# Fitting a minibinder to a plant NAD(P)H dehydrogenase (quinone)

This site poses a mixed chemical problem: a binder has to cover hydrophobic side chains and pair with a β-strand without leaving nearby polar groups unsatisfied. The target was a seed plant NAD(P)H dehydrogenase (quinone), possibly just one domain of it. The structures and all binding effects came from a model that predicts complexes and assesses their interfaces, so nothing was measured.

Target sequence: MATKVYIVYYSMYGHVEKLAEEIKKGADSVEGVEATLWQVPETLSEDVLIKMNTPPKSEVPIIEPRQLADADALILGFPTRYGMMAAQFKAFLDATD

Starting 86-residue minibinder: QFKGLKKALEEFLKGKGPKAMSLKELKKLIKGILEALKKRAKDYRVYFEGIEVDEDGAWARIVAVRDEDEDEDEDDEVVIFAYVKP

Binder helix 1 lay against target Leu68, Leu76 and Leu93, helix 2 covered target Ile23, and strand 3 paired with the target backbone from Leu74 to Thr80. Each mutant was made from, and compared with, the best design so far, called the baseline. Mutations always refer to the binder.

## Helix 2 and the approach to strand 3

The first mutant combined I33Y, A36N, D75F and Y83K, and computed binding went down sharply. Binder Tyr33, Asn36 and Phe75 all found new contacts, but position 83 lost its backbone hydrogen bond to target Leu74. The pose shifted, and binder Met21 and Leu37 lost packing, which may have outweighed the gains.

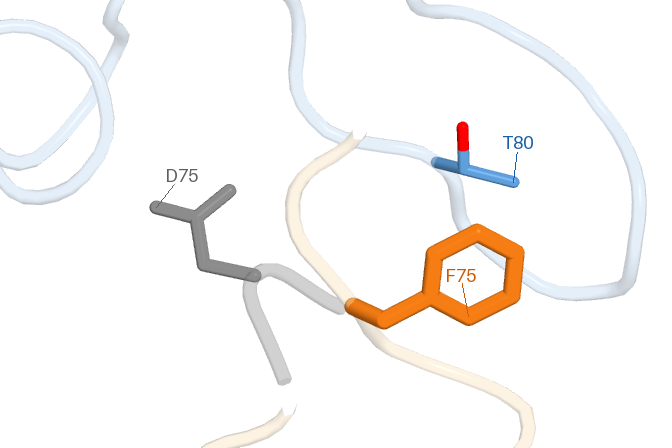
D75F beside target Thr80, with the old binder laid onto the new pose, the old side chain gray, the new one orange and the target blue. The close-ups each come from a single predicted structure, whose polar contacts are dashed; a bond that most other predictions lack is treated as absent in the text.

F12L, L37V, Y44F and E77L were strongly disfavored by the calculation, which could not place the binder reliably. Shrinking the side chains on target Leu68 and Ile23 and removing a hydrogen-bond partner of target Thr80 were plausible costs.

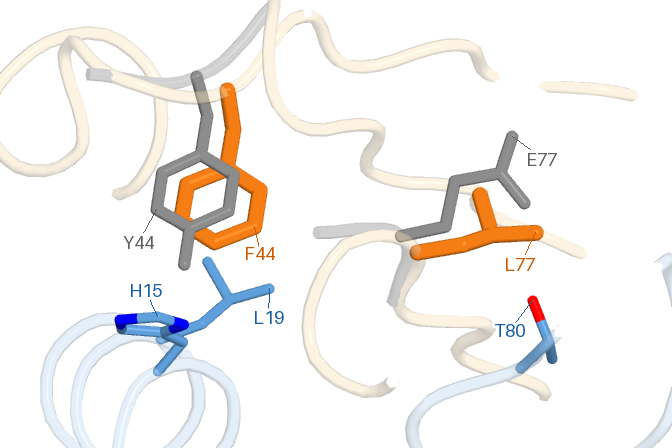
E77L and Y44F, with target His15, Leu19 and Thr80.

With R40A, Y44G and V78E, computed binding fell steeply, and no dependable complex emerged. Binder Arg40 had formed a salt bridge with target Glu22, while binder Tyr44 and Val78 had covered target Leu19. A carboxylate probably suited that greasy patch poorly.

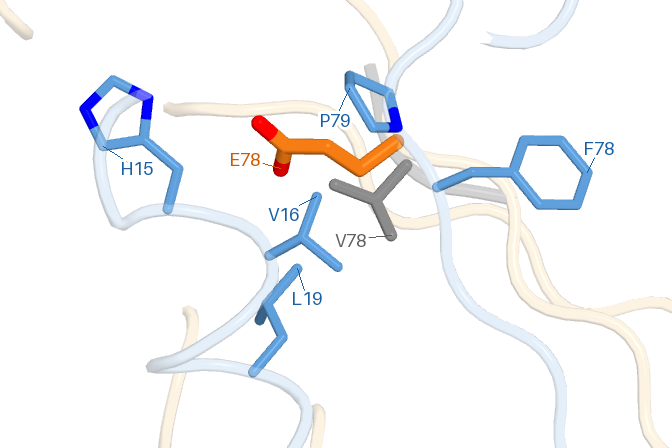
V78E, with target His15, Val16, Leu19, Phe78 and Pro79.

K19R, I33V and D75E were favored by the calculation and became the baseline. Binder Asp75 had only grazed target Pro79, whereas Glu75 hydrogen-bonded to target Ser11 and the backbone of Met12, Tyr13, His15 and Val16. The extra methylene apparently brought the carboxylate to the start of a helix, where free backbone NH groups welcome an anion. Binder Arg19 also bonded to target Thr3, and Val33 added target Ala27, so the credit could not be assigned.

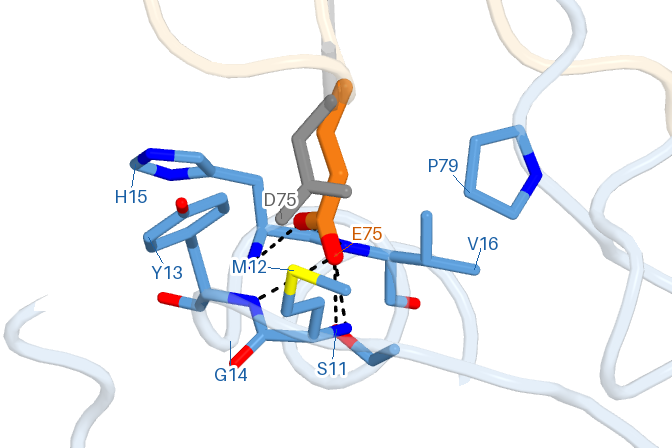
D75E, with target Ser11, Met12, Tyr13, Gly14, His15, Val16 and Pro79.

## Helix 1 and its adjoining loop

L5F, F12L and E77H left computed binding about level, so the baseline stayed. Binder Phe5 added target Phe78 and Met85, while Leu12 gave up target Pro65 and Arg66, perhaps an even trade. Binder His77 kept the backbone bond to target Thr80.

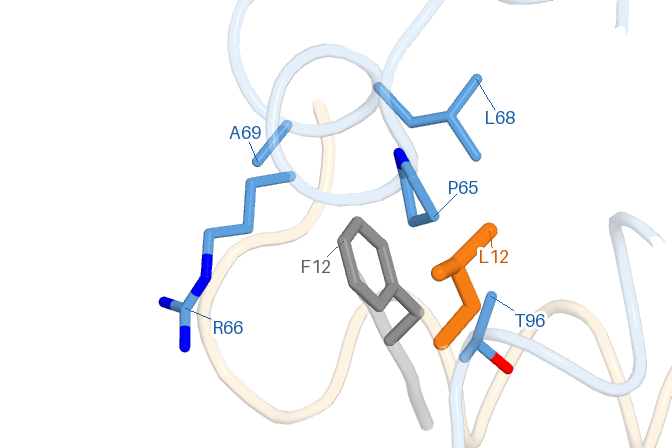
F12L, with target Pro65, Arg66, Leu68, Ala69 and Thr96.

After F12Y, P18M, Y44L and D73H, computed binding went up, and all four were carried forward. Binder Tyr12 kept most of the ring's packing and added hydrogen bonds to the backbone of target Pro65 and Arg66, as a hydroxyl allows. Binder Met18 spread over target Ala69 and Ala71 through Leu74, which proline had hardly reached. In the shifted pose, binder His73 paired with the backbone of target Tyr82, although Leu44 largely withdrew from the interface.

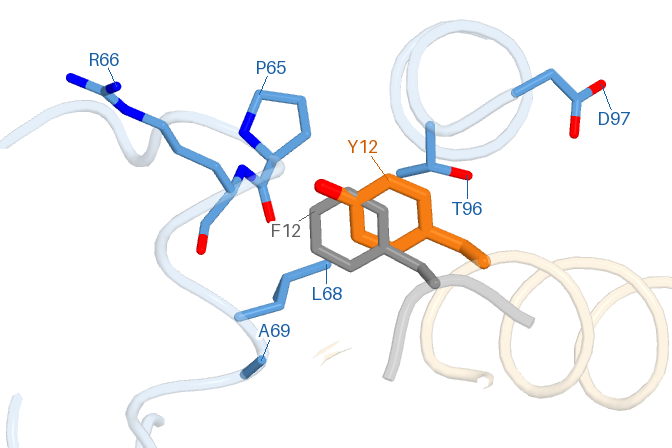
F12Y, with target Pro65, Arg66, Leu68, Ala69, Thr96 and Asp97.

The mutant carrying L5F, L13M, K28L and V78M was heavily disfavored by the calculation. This time binder Phe5 lost target Phe78 and Met85, suggesting that its fit depended on context. Binder positions 13 and 18 also came away from target Ala69.

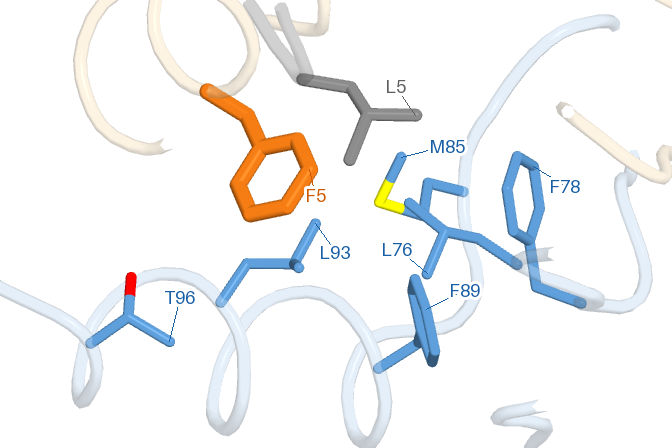
L5F, with target Leu76, Phe78, Met85, Phe89, Leu93 and Thr96.

G4E, G32A, L44Y and F81Y raised computed binding and gave a new baseline. Binder Glu4 formed a salt bridge with target Lys90, where glycine had offered nothing, and the restored Tyr44 covered target His15 and Leu19. Binder Tyr81 rested against target Phe78, its backbone bond moving from target Leu74 to Leu76. Binder Ala32 remained peripheral.

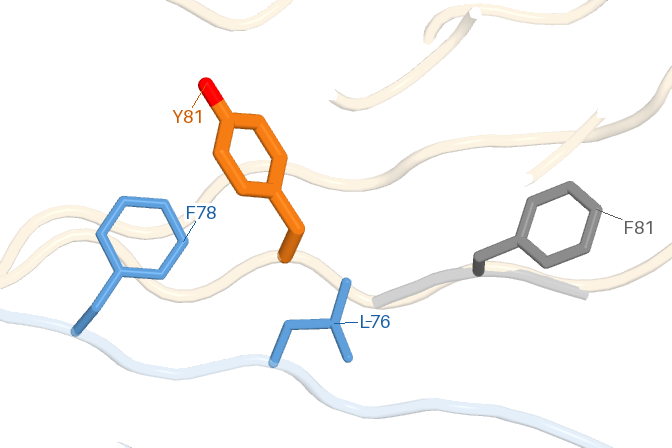
F81Y, with target Leu76 and Phe78 and the old binder laid onto the new pose.

## Strand 3 and the surfaces on either side

Y12L, Y44F, I80V and Y81F sent computed binding far down. Binder Leu12 could not keep tyrosine's hydrogen bonds, Val80 moved from target Ile23 to Ile75, and Phe81 paired with target Leu74 again. Three hydroxyls disappeared together, so their separate worth remained unclear.

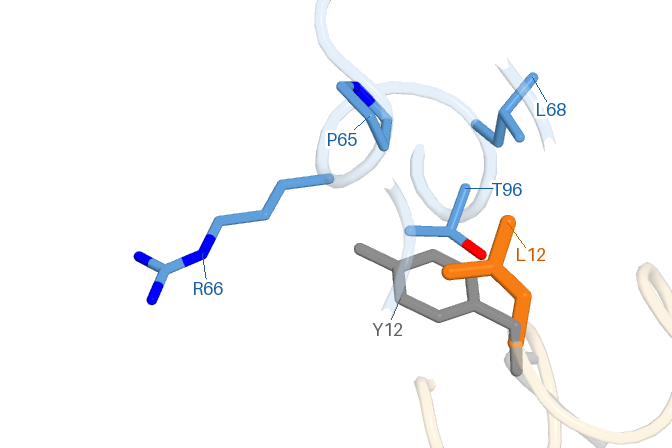
Y12L, with target Pro65, Arg66, Leu68 and Thr96.

M18E, R19E, R40D and I80W were disfavored by the calculation. Binder Trp80 reached well beyond target Ile23, onto Ile7, Tyr9 and Val16 among others. However, binder Glu18 disengaged, and the charge reversals removed salt bridges to target Asp72 and Glu22. Placing acids near acids probably cost more than any benefit from the indole.

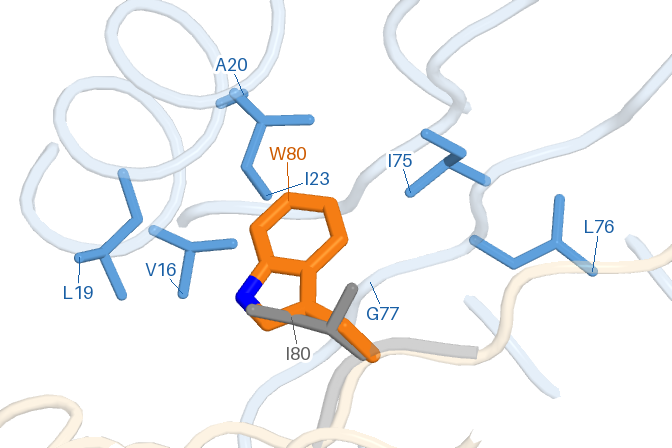
I80W, with target Val16, Leu19, Ala20, Ile23, Ile75, Leu76 and Gly77.

For A8M, R19V, V33I and I80K, the drop in computed binding was large. Binder Met8 gained target Leu93 and Asp94, but Val19 lost the salt bridge and Ile33 lost target Ala27. Binder Lys80 still lay against target Ile23, presumably a poor environment for a charge.

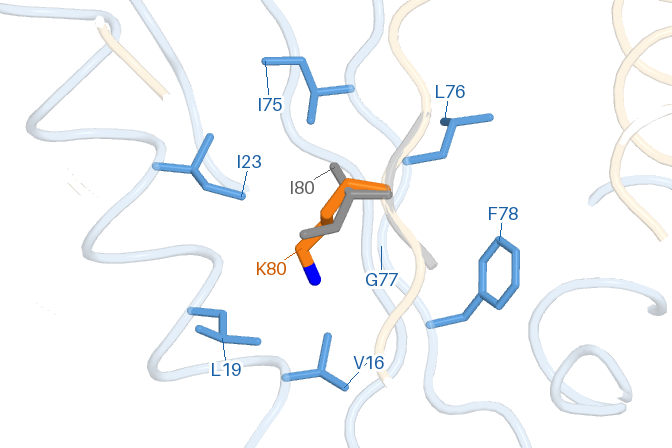
I80K, with target Val16, Leu19, Ile23, Ile75, Leu76, Gly77 and Phe78.

L13M, A32V, R66A and E77T came next, and the calculation strongly disfavored them. Removing binder Arg66 erased a hydrogen bond to target His15, and the backbone partner of position 77 changed from target Thr80 to Phe78. Binder Val32 gained packing, but the pose shifted and Met18 lost its backbone bond to target Ala69.

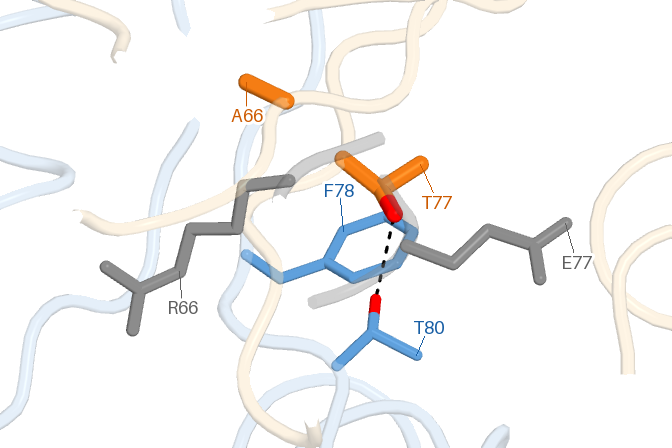
E77T and R66A, with target Phe78 and Thr80 and the old binder laid onto the new pose.

## The two helical faces

With E4D, L13V, V33M and E77N, computed binding went down markedly. Binder Asp4 kept the salt bridge but not the packing against target Lys90, and Val13 lost target Ala69, both consistent with shorter reach. Binder Met33 added target Ile75, while Asn77 switched its backbone pairing to target Phe78.

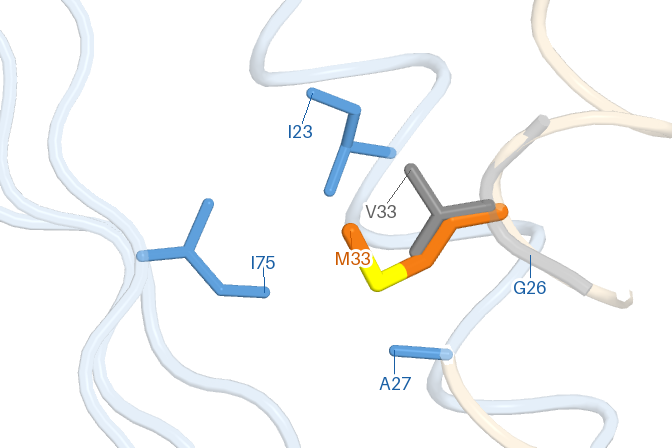
V33M, with target Ile23, Gly26, Ala27 and Ile75.

Y12R, V33L, L37F and E74D were disfavored by the calculation by a wide margin. Of tyrosine's partners, binder Arg12 retained only target Thr96, and Leu33 traded target Ala27 for Ile75. These seemed the likelier costs, since binder Phe37 kept the same neighbors and Asp74, despite losing target Tyr13, preserved the salt bridge to target Arg81.

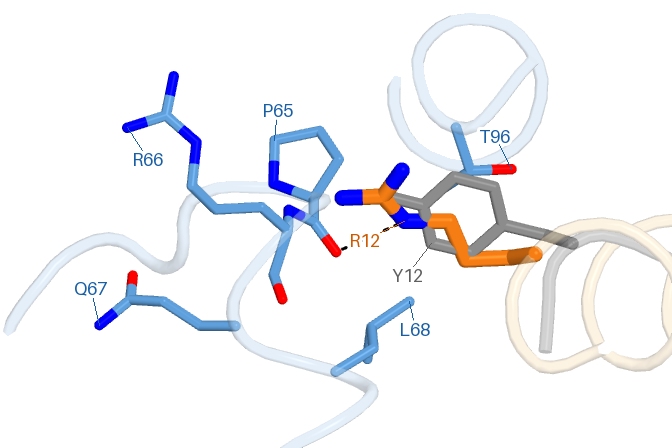
Y12R, with target Pro65, Arg66, Gln67, Leu68 and Thr96.

## Around target His15 and Val16

L9A, A32L, L37N and E75V lowered computed binding greatly and left the pose uncertain. Valine has no side-chain acceptor to replace binder Glu75's carboxylate. The binder leucines that had covered target Leu93, Leu19 and Ile23 were also gone, so several causes were possible.

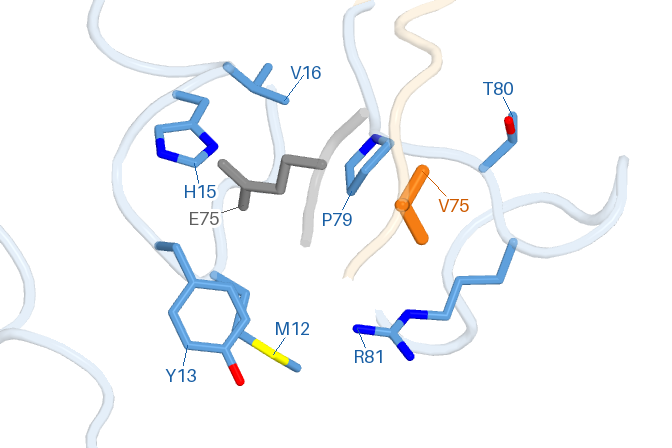
E75V, with target Met12, Tyr13, His15, Val16, Pro79, Thr80 and Arg81.

Given L5S, R19Q, V78I and A82F, the calculation strongly disfavored the mutant. Binder Ile78 and Phe82 gained contacts, but small, polar Ser5 abandoned the packing against target Leu76, Phe78 and Leu93. Neutral Gln19 on the binder lost the salt bridge, and Tyr12 lost its hydrogen bonds.

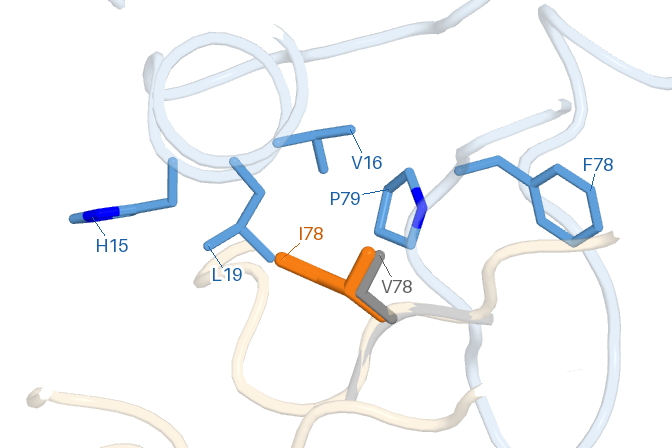
V78I, with target His15, Val16, Leu19, Phe78 and Pro79.

G17A, E72K, E75A and V79T brought computed binding down a long way. Binder Ala75 bonded to target Thr80 through its backbone, but glutamate's whole network around target Ser11 to Val16 vanished, a likely contributor. Binder Thr79 also paired with target Leu76 instead of Phe78, suggesting a slipped strand.

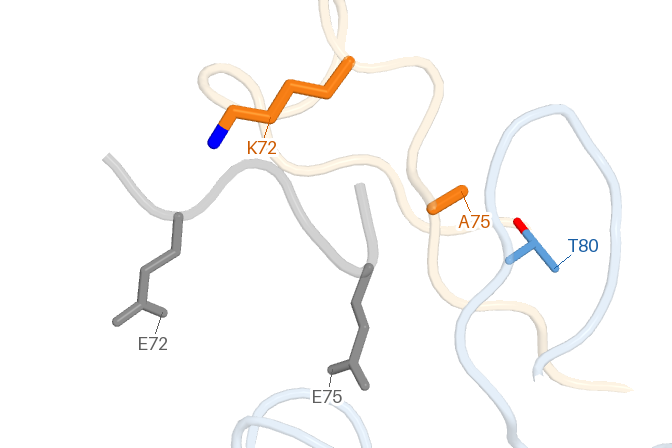
E75A and E72K, with target Thr80 and the old binder laid onto the new pose.

## The interface as a whole

The best design was the baseline reached with G4E, G32A, L44Y and F81Y, which also carried F12Y, P18M, K19R, I33V, D73H and D75E. Its computed binding was far above that of the start, and its interface was predicted with confidence.

Final sequence: QFKELKKALEEYLKGKGMRAMSLKELKKLIKAVLEALKKRAKDYRVYFEGIEVDEDGAWARIVAVRDEDEDEHEEDEVVIYAYVKP

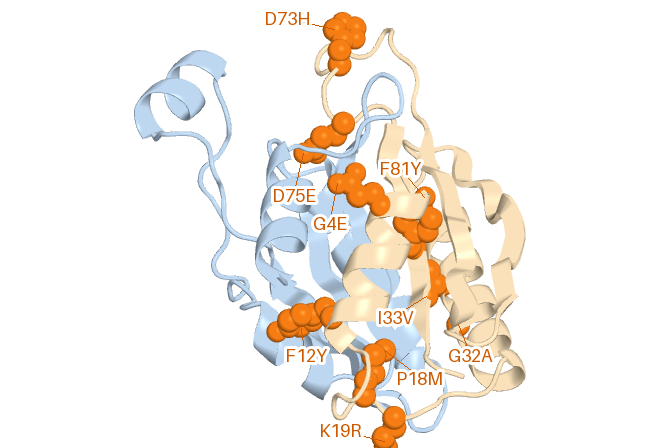
The final complex, with the target pale blue, the binder pale orange and side chains that differ from the start as orange spheres.

Because mutations always came in groups, preferences at single positions are inferences. For polar contacts, the predictions favored binder Glu75 at the target's Ser11 to Val16 segment and binder Tyr12 at the backbone of target Pro65 and Arg66. They also favored complementary charges, with binder Glu4, Arg19 and Arg40 facing target Lys90, Asp72 and Glu22.

For hydrophobic cover, the favored binder had leucines at 5, 9, 13 and 37, methionine at 18, a compact valine at 33 and nonpolar side chains at 78 and 80, with strand 3 paired along target Leu74 to Thr80. The predictions argued against charges at 78 or 80, acids at 19 or 40, losing the carboxylate at 75, and extra packing gained at the expense of these hydrogen bonds and salt bridges.